Engineer: The target is the chloroplast ATP synthase epsilon chain of Euglena gracilis, with this sequence: MTLDVSIIIPERVFWEKRVEEIILPTLSGQMGVLKDHIPILTGLDIGIILVRQKSSSDWTSLVVTGGFALINSNNVTILVNEAEFGSEINVEQAQISYNSSKHALEMNKDIKRKFELTLNLKKARARFQVTQLKK

The starting design is a 92-residue minibinder: MNRGERIKAKAGPDATPEEIVAVREELRKMARDISEEVDATSKSNRAEKDKKARIKELKKQWGHANDAGIALVPHNIEQAAKQAARKALGLN

Co-folded model of the target and the binder:
């Protein structure tokens, strides 16, 4: 038995697969989900989703921005504002974006912009981190 | 009230756990149906201005479903209840 995973963005159903395991970036930390997990609704942080399909040791990675996950009866529904496959991210551009976002936050003197720049840094960090995962 | 808020309202203070689960599932279905319609609209033969207008409205409704779902995360329900209790006691 496996998990039925759906990742949904406003534009479309981004990705649907049967998987053996999914790791979610929840607001309280990473959450691993296997078959027969108890039902839960949890908020998602900006971060990396990892999925492992049956009969494969390979992990598929995705970078997501805020949303929530609904887990019930081996169905995992993920609603996020943005999703991007880690495999499609250029490592050099991700590193540049990460360094730029980090610099922008460090140099920021406007308290009103601090929250936005923090979220931008979280996203850029996740995008760079996902390129550094062993394949 | 927008559709997301109407669905969320079914999970009022007296809602059973089963009613809350049903409301969460209804919001999931609403969001999925909207995403499928955005995709279909994007691929249709409609004029671009008509596509853009429809997609903008659909994404607004998607946001309402997402906001309602996030509000039903257990931590957020607990925080809302704590704030209501403080208000009733005159504490802030």
């Amino acid at each position: 038995m496996t998990l039925d995973v759906s990742i949904i963005i406003p534009e479309r159903v981004f990705w649907e697969k049967r998987v053996e395991e999914i790791i979610l970036p929840t607001l309280s930390g990473q959450m691993g989900v296997l078959k027969d997990h108890i039902p839960i609704l949890t908020g998602l942080d900006i971060g990396i989703i990892l999925v492992r399909q049956k009969s494969s040791s390979d992990w598929t990675s995705l970078v997501v921005t805020g949303g929530f996950a609904l887990i019930n009866s081996n169905n995992v529904t993920i609603l996020v504002n943005e999703a991007e496959f880690g495999s499609e991210i250029n490592v050099e551009q991700a590193q540049i974006s990460y360094n730029s976002s980090k610099h922008a936050l460090e140099m920021n003197k406007d308290i009103k912009r601090k929250f936005e720049l923090t979220l931008n840094l979280k996203k850029a960090r996740a995008r760079f981190q996902v390129t550094q995962l062993k394949k | 009230m927008n559709r997301g808020e109407r669905i969320k309202a079914k999970a009022g203070p007296d809602a059973t756990p089963e009613e809350i689960v049903a409301v969460r599932e209804e919001l999931r279905k609403m969001a999925r149906d909207i995403s499928e319609e955005v995709d279909a609209t994007s691929k249709s033969n409609r004029a671009e201005k008509d596509k853009k207008a429809r997609i903008k409205e659909l994404k607004k409704q998607w946001g309402h479903a997402n906001d309602a779902g996030i509000a039903l995360v257990p931590h957020n329900i607990e925080q809302a209840a704590k704030q209501a209790a403080r208000k009733a006691l005159g504490l802030n």

How does it sit?

Analyst: Nothing here rests on measurement; structures and outcomes alike are predicted. The binder lays its second and third helices across the target's strands. On helix 2, Ala31 rests on target Leu79, Arg32 forms a salt bridge with target Glu16, and Ser35 hydrogen-bonds to the backbone of target Ile9. On helix 3, Lys59 pairs with target Glu11, while Trp62 covers a patch that includes target Ile9, Pro10 and Leu79.

Engineer: With that as the template, the first candidate has leucine in place of Arg28, valine in place of Leu72 and tryptophan in place of Val73. How does it fare?

Analyst: It is a predicted loss. Leu28 keeps the arginine's contacts with target Leu70 and Thr77 and adds target Phe68 and Leu79. Trp73 extends to target Gly43, while Val72 gives up a faint touch on target Leu41. The added packing does not explain the result, and no mutation can be blamed individually.

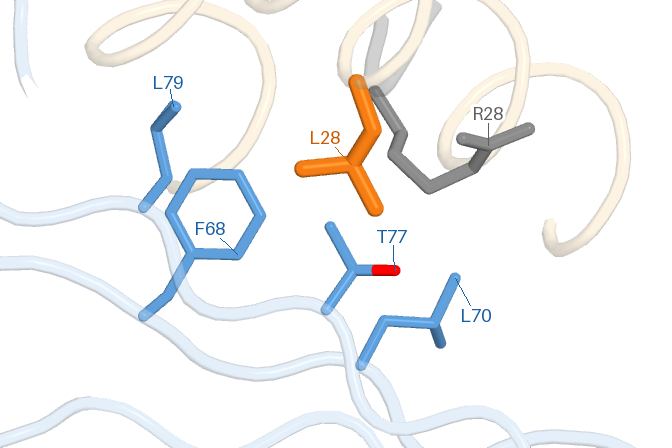
Leucine (orange) in place of binder Arg28 (gray), with target Phe68, Leu70, Thr77 and Leu79 in blue. Here and below, any dashes link polar atoms that lie close in one sampled model; the text goes by what most predictions agree on, which may be fewer bonds.

Engineer: What about tryptophan in place of Ala31, on helix 2?

Analyst: That is expected to hurt badly. Alanine's methyl group lies against target Leu79, and with tryptophan the binder has no reliable placement. The helix probably sits too close to the strand to admit a large ring.

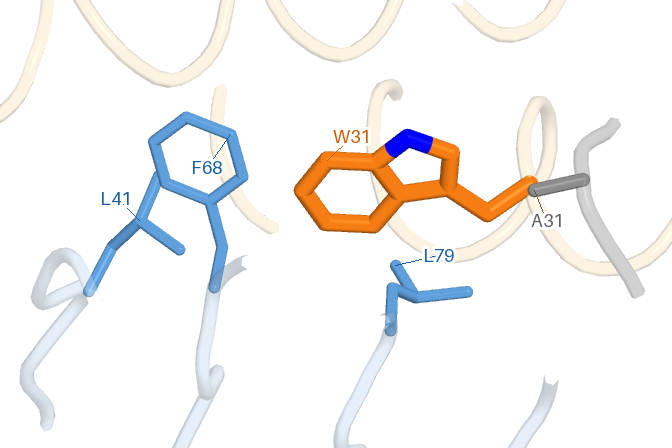
Tryptophan in place of binder Ala31, with target Leu41, Phe68 and Leu79.

Engineer: And serine in place of Val21, earlier on that helix?

Analyst: It is inferior by the score. Either residue only grazes target Asn72, so the local contacts say little. Elsewhere some contacts form, but binder Arg24 leaves target Leu41 and binder Ile70 leaves target Phe68, suggesting a subtle change in seating.

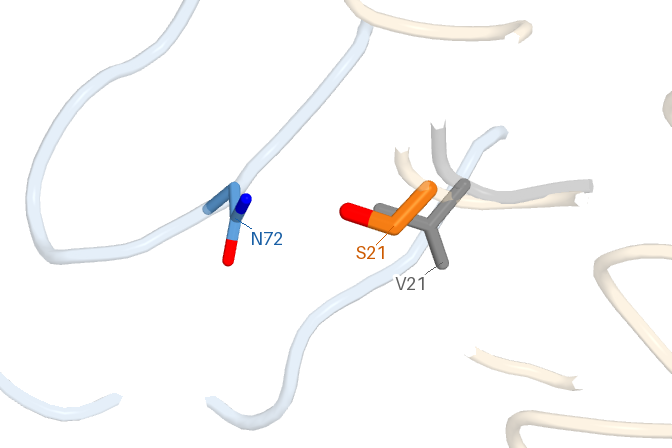
Serine in place of binder Val21, with target Asn72.

Engineer: On helix 3, how do phenylalanine in place of Asn66 and tryptophan in place of Asn76 do?

Analyst: The pair is probably a predicted loss. Asn66 lies against target Phe68, and the ring adds target Gly67, Leu79, Val80 and Asn81. Position 76 finds no lasting partner either way. Binder Arg32 loses target Ile8 and Val13, and binder Trp62 loses target Val80, which may offset the new packing.

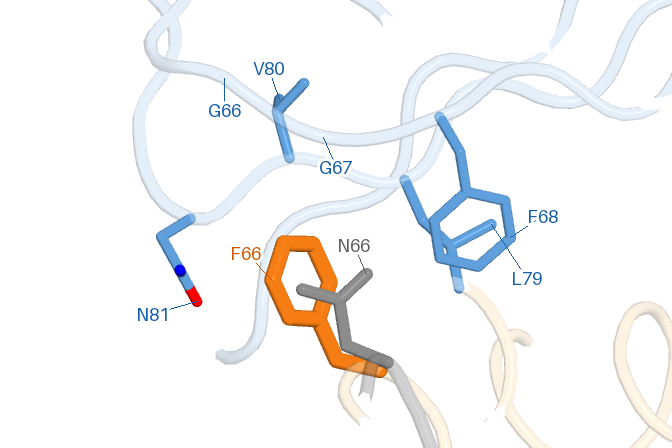
Phenylalanine in place of binder Asn66, with target Gly67, Phe68, Leu79, Val80 and Asn81.

Engineer: Suppose we have phenylalanine in place of Arg32 and tryptophan in place of Asn66.

Analyst: A large predicted loss follows, with no dependable bound arrangement. Phenylalanine cannot keep the salt bridge to target Glu16, and tryptophan may be too bulky beside target Phe68. Either could be responsible.

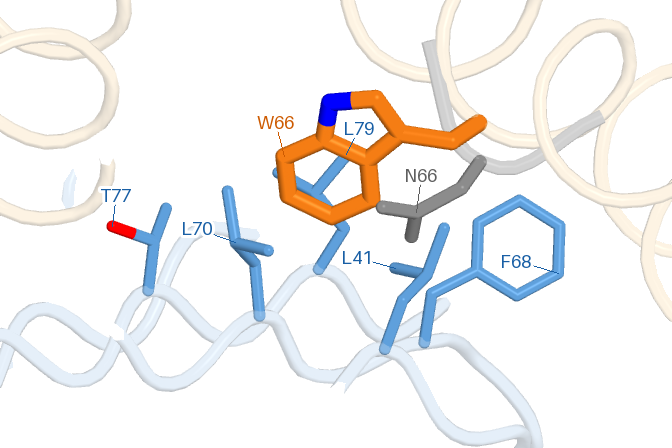
Tryptophan in place of binder Asn66, with the old binder laid onto the new pose and target Leu41, Phe68, Leu70 and Leu79 drawn.

Engineer: What of valine in place of Ala31, tryptophan in place of Glu36 and leucine in place of Ile70?

Analyst: This candidate is far inferior by the score, and its position on the target is uncertain. In the template, Glu36 only brushes target Val13, and Ile70 meets target Gly67 and Phe68. Branched Val31 might crowd target Leu79, but its effect is not isolated.

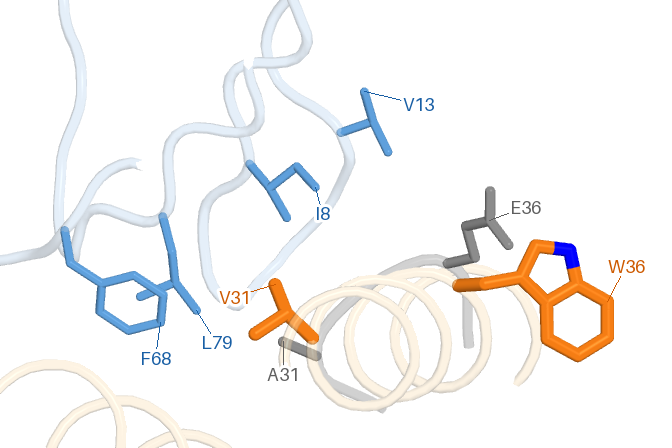
Valine in place of binder Ala31 and tryptophan in place of binder Glu36, with target Ile8, Val13, Phe68 and Leu79.

Engineer: How about asparagine in place of Arg28 with serine in place of Ala31?

Analyst: Together they are expected to hurt greatly, leaving no trustworthy pose. Arginine's long chain lies on target Leu70 and Thr77, and alanine on target Leu79. Short polar replacements plausibly suit this largely nonpolar surface poorly.

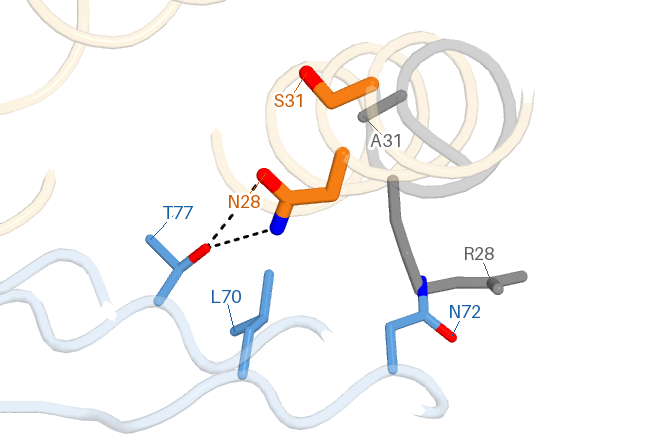
Asparagine in place of binder Arg28 and serine in place of binder Ala31, with the old binder overlaid on the new pose and target Leu70, Asn72 and Thr77 drawn.

Engineer: Take isoleucine in place of Arg28, methionine in place of Ile70 and tryptophan in place of Asn76.

Analyst: That is a predicted gain, and it becomes the template. Ile28 adds target Phe68 to the arginine's contacts, and flexible Met70 reaches target Gly43 as well as Gly67 and Phe68. Trp76 settles on target Pro39, Ile40 and Leu41, where asparagine has no stable contact. Broader nonpolar coverage is a likely reason, though the credit belongs to the set.

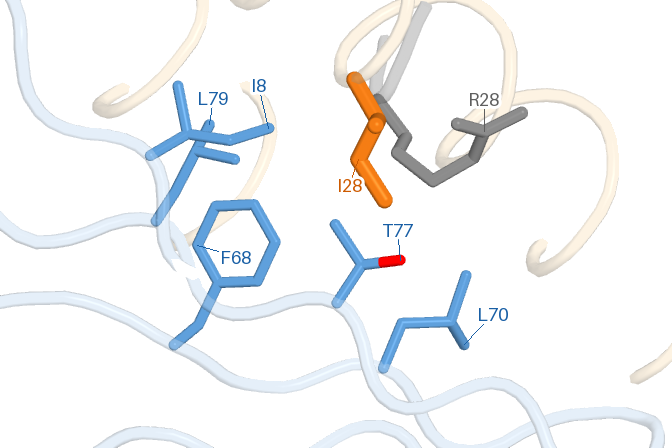
Isoleucine in place of binder Arg28, with target Ile8, Phe68, Leu70, Thr77 and Leu79.

Engineer: From there, what do histidine in place of Ser35 and phenylalanine in place of Trp76 do?

Analyst: They are expected to hurt severely, and the binder cannot be placed with confidence. Little Ser35 hydrogen-bonds to the backbone of target Ile9, an approach that a ring may obstruct. The smaller aromatic at 76 could also alter the packing around target Ile40.

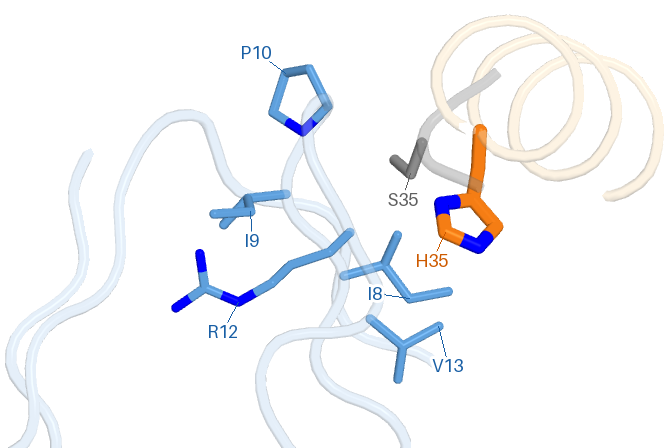
Histidine in place of binder Ser35, with target Ile8, Ile9, Pro10, Arg12 and Val13.

Engineer: And glutamine in place of Trp76?

Analyst: It is about level by the score, so the template keeps tryptophan. Glutamine gives up target Pro39 and Ile40 but stays against target Leu41 and hydrogen-bonds to its backbone. A polar contact seems able to stand in for the ring's wider packing.

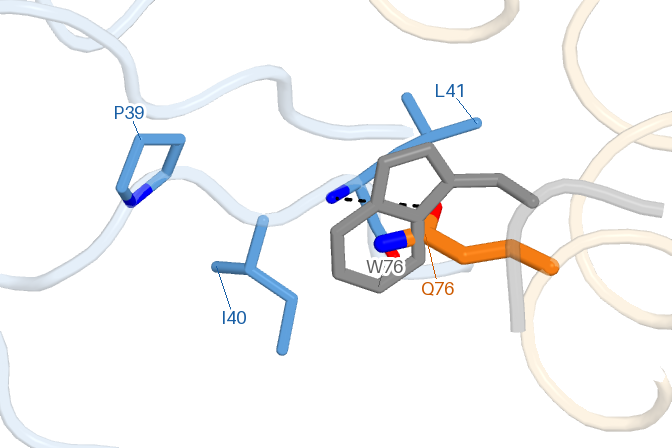
Glutamine in place of binder Trp76, with target Pro39, Ile40 and Leu41.

Engineer: What happens with tryptophan in place of Ser35, glutamate in place of Val38 and valine in place of Lys59?

Analyst: The predicted loss is large, and no credible pose emerges. The mutations remove the serine hydroxyl and the lysine's salt bridge to target Glu11, and put a negative charge where Val38 touches that same glutamate. Crowding, lost pairing and repulsion could each contribute.

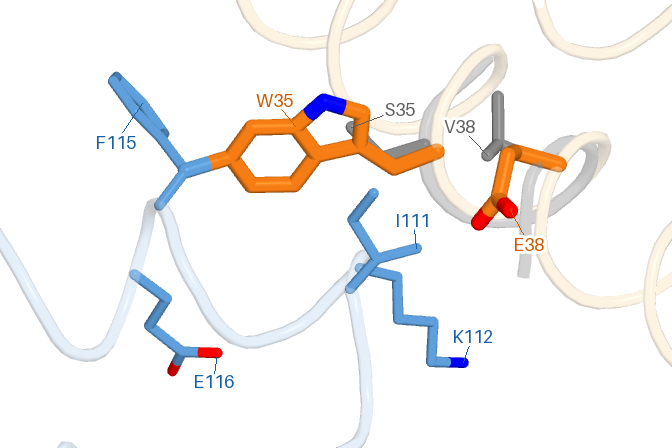
Tryptophan in place of binder Ser35 and glutamate in place of binder Val38, with the old binder laid onto the new pose and target Ile111, Lys112, Phe115 and Glu116 drawn.

Engineer: Consider tyrosine in place of Ile28, leucine in place of Ser35 and aspartate in place of Leu72.

Analyst: By the score it is far inferior, with its placement unresolved. Leucine's side chain cannot hydrogen-bond to target Ile9, which fits the other losses involving Ser35. However, tyrosine also adds bulk by target Phe68, and aspartate brings charge near target Leu41.

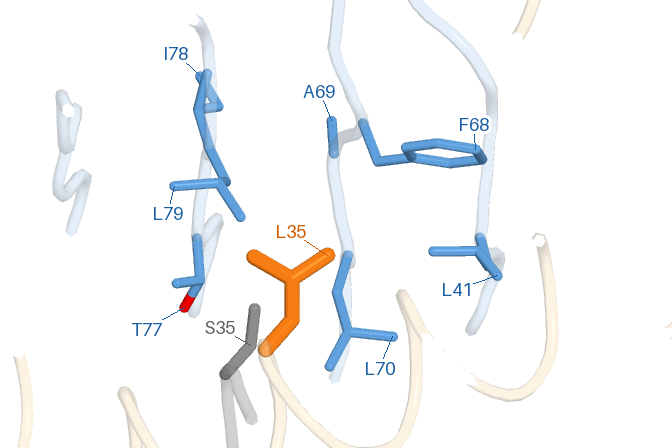
Leucine in place of binder Ser35, with the old binder overlaid on the new pose and target Leu41, Phe68, Leu70 and Leu79 drawn.

Engineer: What about phenylalanine in place of Asn66 on its own?

Analyst: It is expected to help, and it joins the template. Here the asparagine only skims the surface, whereas the ring packs against target Gly67, Phe68 and Leu79, probably filling a nonpolar gap. The earlier candidate with Phe66 and Trp76 lacks Ile28 and Met70, so the benefit may depend on those neighbours.

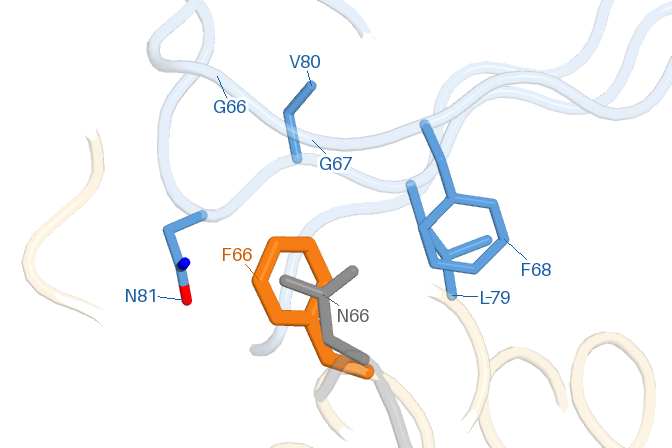
Phenylalanine in place of binder Asn66, with target Gly66, Gly67, Phe68, Leu79 and Asn81.

Engineer: Further along helix 3, how do isoleucine in place of Gly69 and glutamine in place of Val73 fare?

Analyst: They bring a slight predicted loss. Ile69 presses on target Phe68, which glycine hardly reaches, but Gln73 loses valine's hold on target Leu41, Thr42 and Gly43. The binder shifts, and its Ala31 leaves target Leu79. New contacts from binder Trp76 and Ile77 may soften the cost.

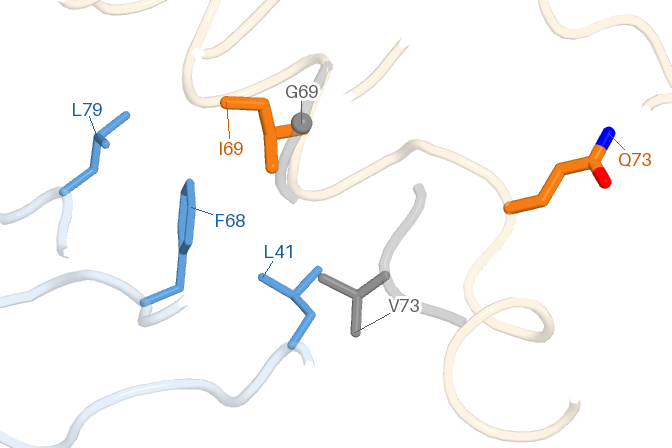
Glutamine in place of binder Val73 and isoleucine in place of binder Gly69, with the old binder laid onto the new pose and target Leu41, Phe68 and Leu79 drawn.

Engineer: And lysine in place of Glu36, histidine in place of Asp39 and glutamate in place of Ile77?

Analyst: The prediction is essentially unchanged, and the template stays. Lys36 lies more fully on target Val13. His39 keeps target Arg12 but loses the backbone hydrogen bond to target Glu11, and Glu77 merely grazes target Leu41. Small gains and losses may cancel.

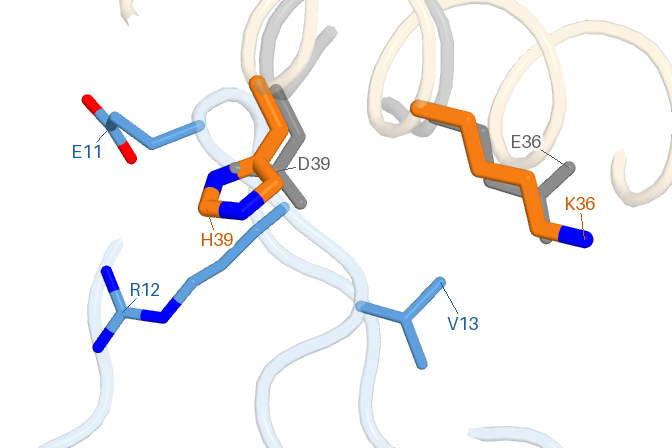
Histidine in place of binder Asp39 and lysine in place of binder Glu36, with target Glu11, Arg12 and Val13.

Engineer: What does isoleucine in place of Trp62 do?

Analyst: That mutation is expected to hurt badly. Tryptophan spans target Ile9, Pro10, Leu79 and Asn81, and with isoleucine the complex has no reliable geometry. A short branched chain presumably cannot bridge that patch.

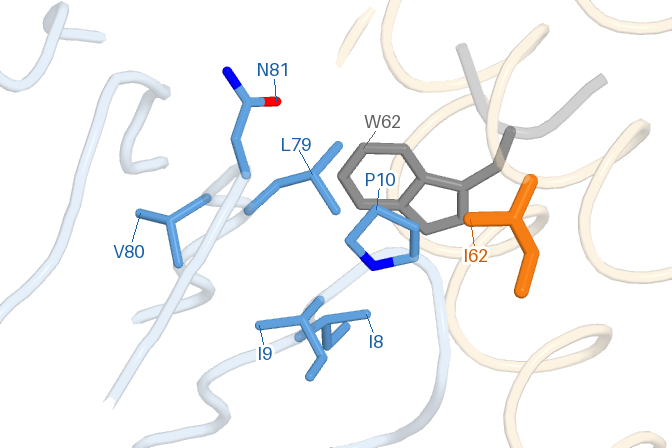
Isoleucine in place of binder Trp62, with target Ile9, Pro10, Leu79 and Asn81.

Engineer: And methionine in place of Trp62?

Analyst: It too is a large predicted loss, with no convincing pose. Methionine is longer and more flexible than isoleucine, so the patch around target Pro10 appears to need the broad, flat ring as well as nonpolar character.

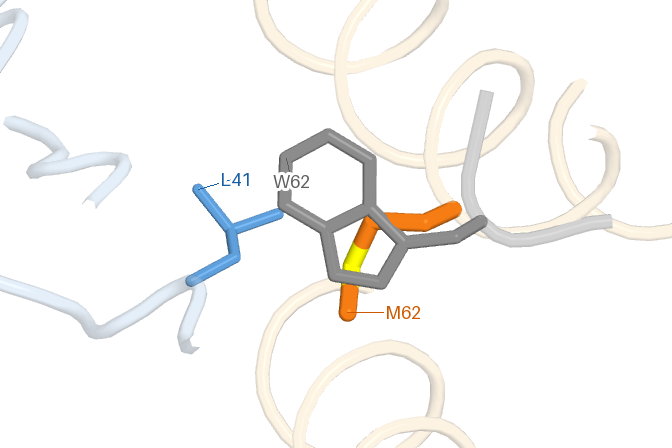
Methionine in place of binder Trp62, with the old binder overlaid on the new pose and target Leu41 drawn.

Engineer: How about valine in place of Arg24 and histidine in place of Gly63?

Analyst: The pair is superior by the score and is carried forward. On helix 2, Val24 keeps the contacts with target Leu41 and Leu70 without arginine's charge, and binder Val21 now rests on target Leu70 and Asn72. On helix 3, His63 hydrogen-bonds to target Asn81, where glycine has no lasting contact. Either mutation, or both, could supply the gain.

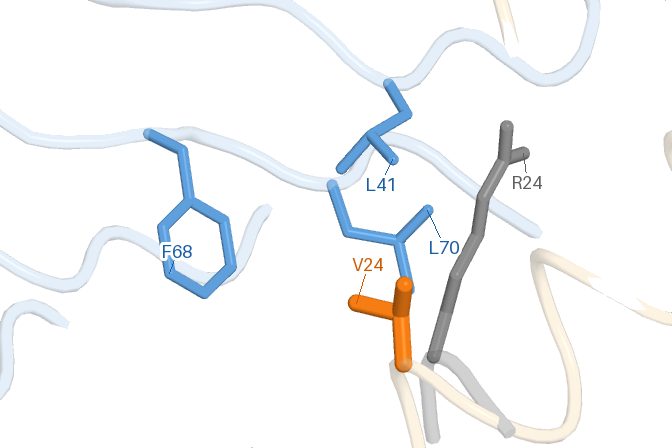
Valine in place of binder Arg24, with target Leu41, Phe68 and Leu70.

Engineer: Which design is best overall?

Analyst: That last candidate, which is far superior to the start by the score and has a confidently predicted interface. It carries Val24, Ile28, His63, Phe66, Met70 and Trp76: MNRGERIKAKAGPDATPEEIVAVVEELIKMARDISEEVDATSKSNRAEKDKKARIKELKKQWHHAFDAGMALVPHWIEQAAKQAARKALGLN

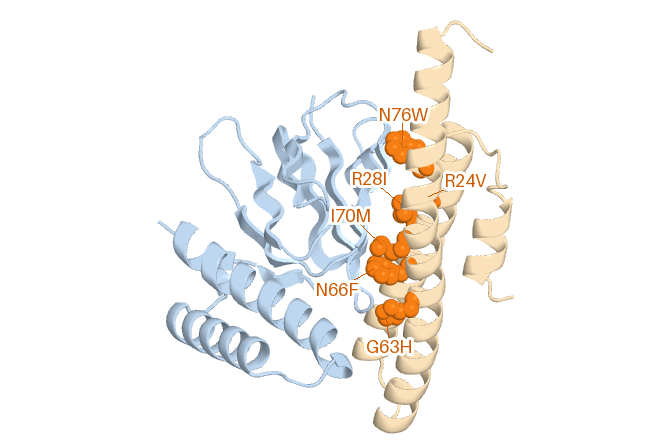
The final complex, with the target pale blue, the binder pale orange and the side chains that differ from the start as orange spheres.

Engineer: So what does this target want from a binder?

Analyst: The predictions favor nonpolar coverage of target Leu41, Phe68, Leu70 and Leu79, with side chains sized to fit. Single mutations give the clearest evidence: the binder does best with tryptophan at 62, small alanine at 31, valine over serine at 21 and, in this setting, phenylalanine at 66. Aliphatic Val24 and Ile28, flexible Met70 and hydrogen-bonding His63 are supported only in combination. Position 76 accepts tryptophan or glutamine.

Around that core, the favored designs keep binder Ser35 against the backbone of target Ile9, and binder Arg32 and Lys59 paired with target Glu16 and Glu11, though those residues are only ever changed alongside others. The predictions argue against bulk at 31 or 35, a smaller aliphatic chain at 62, and combinations that remove the salt bridges or set short polar residues on the nonpolar face.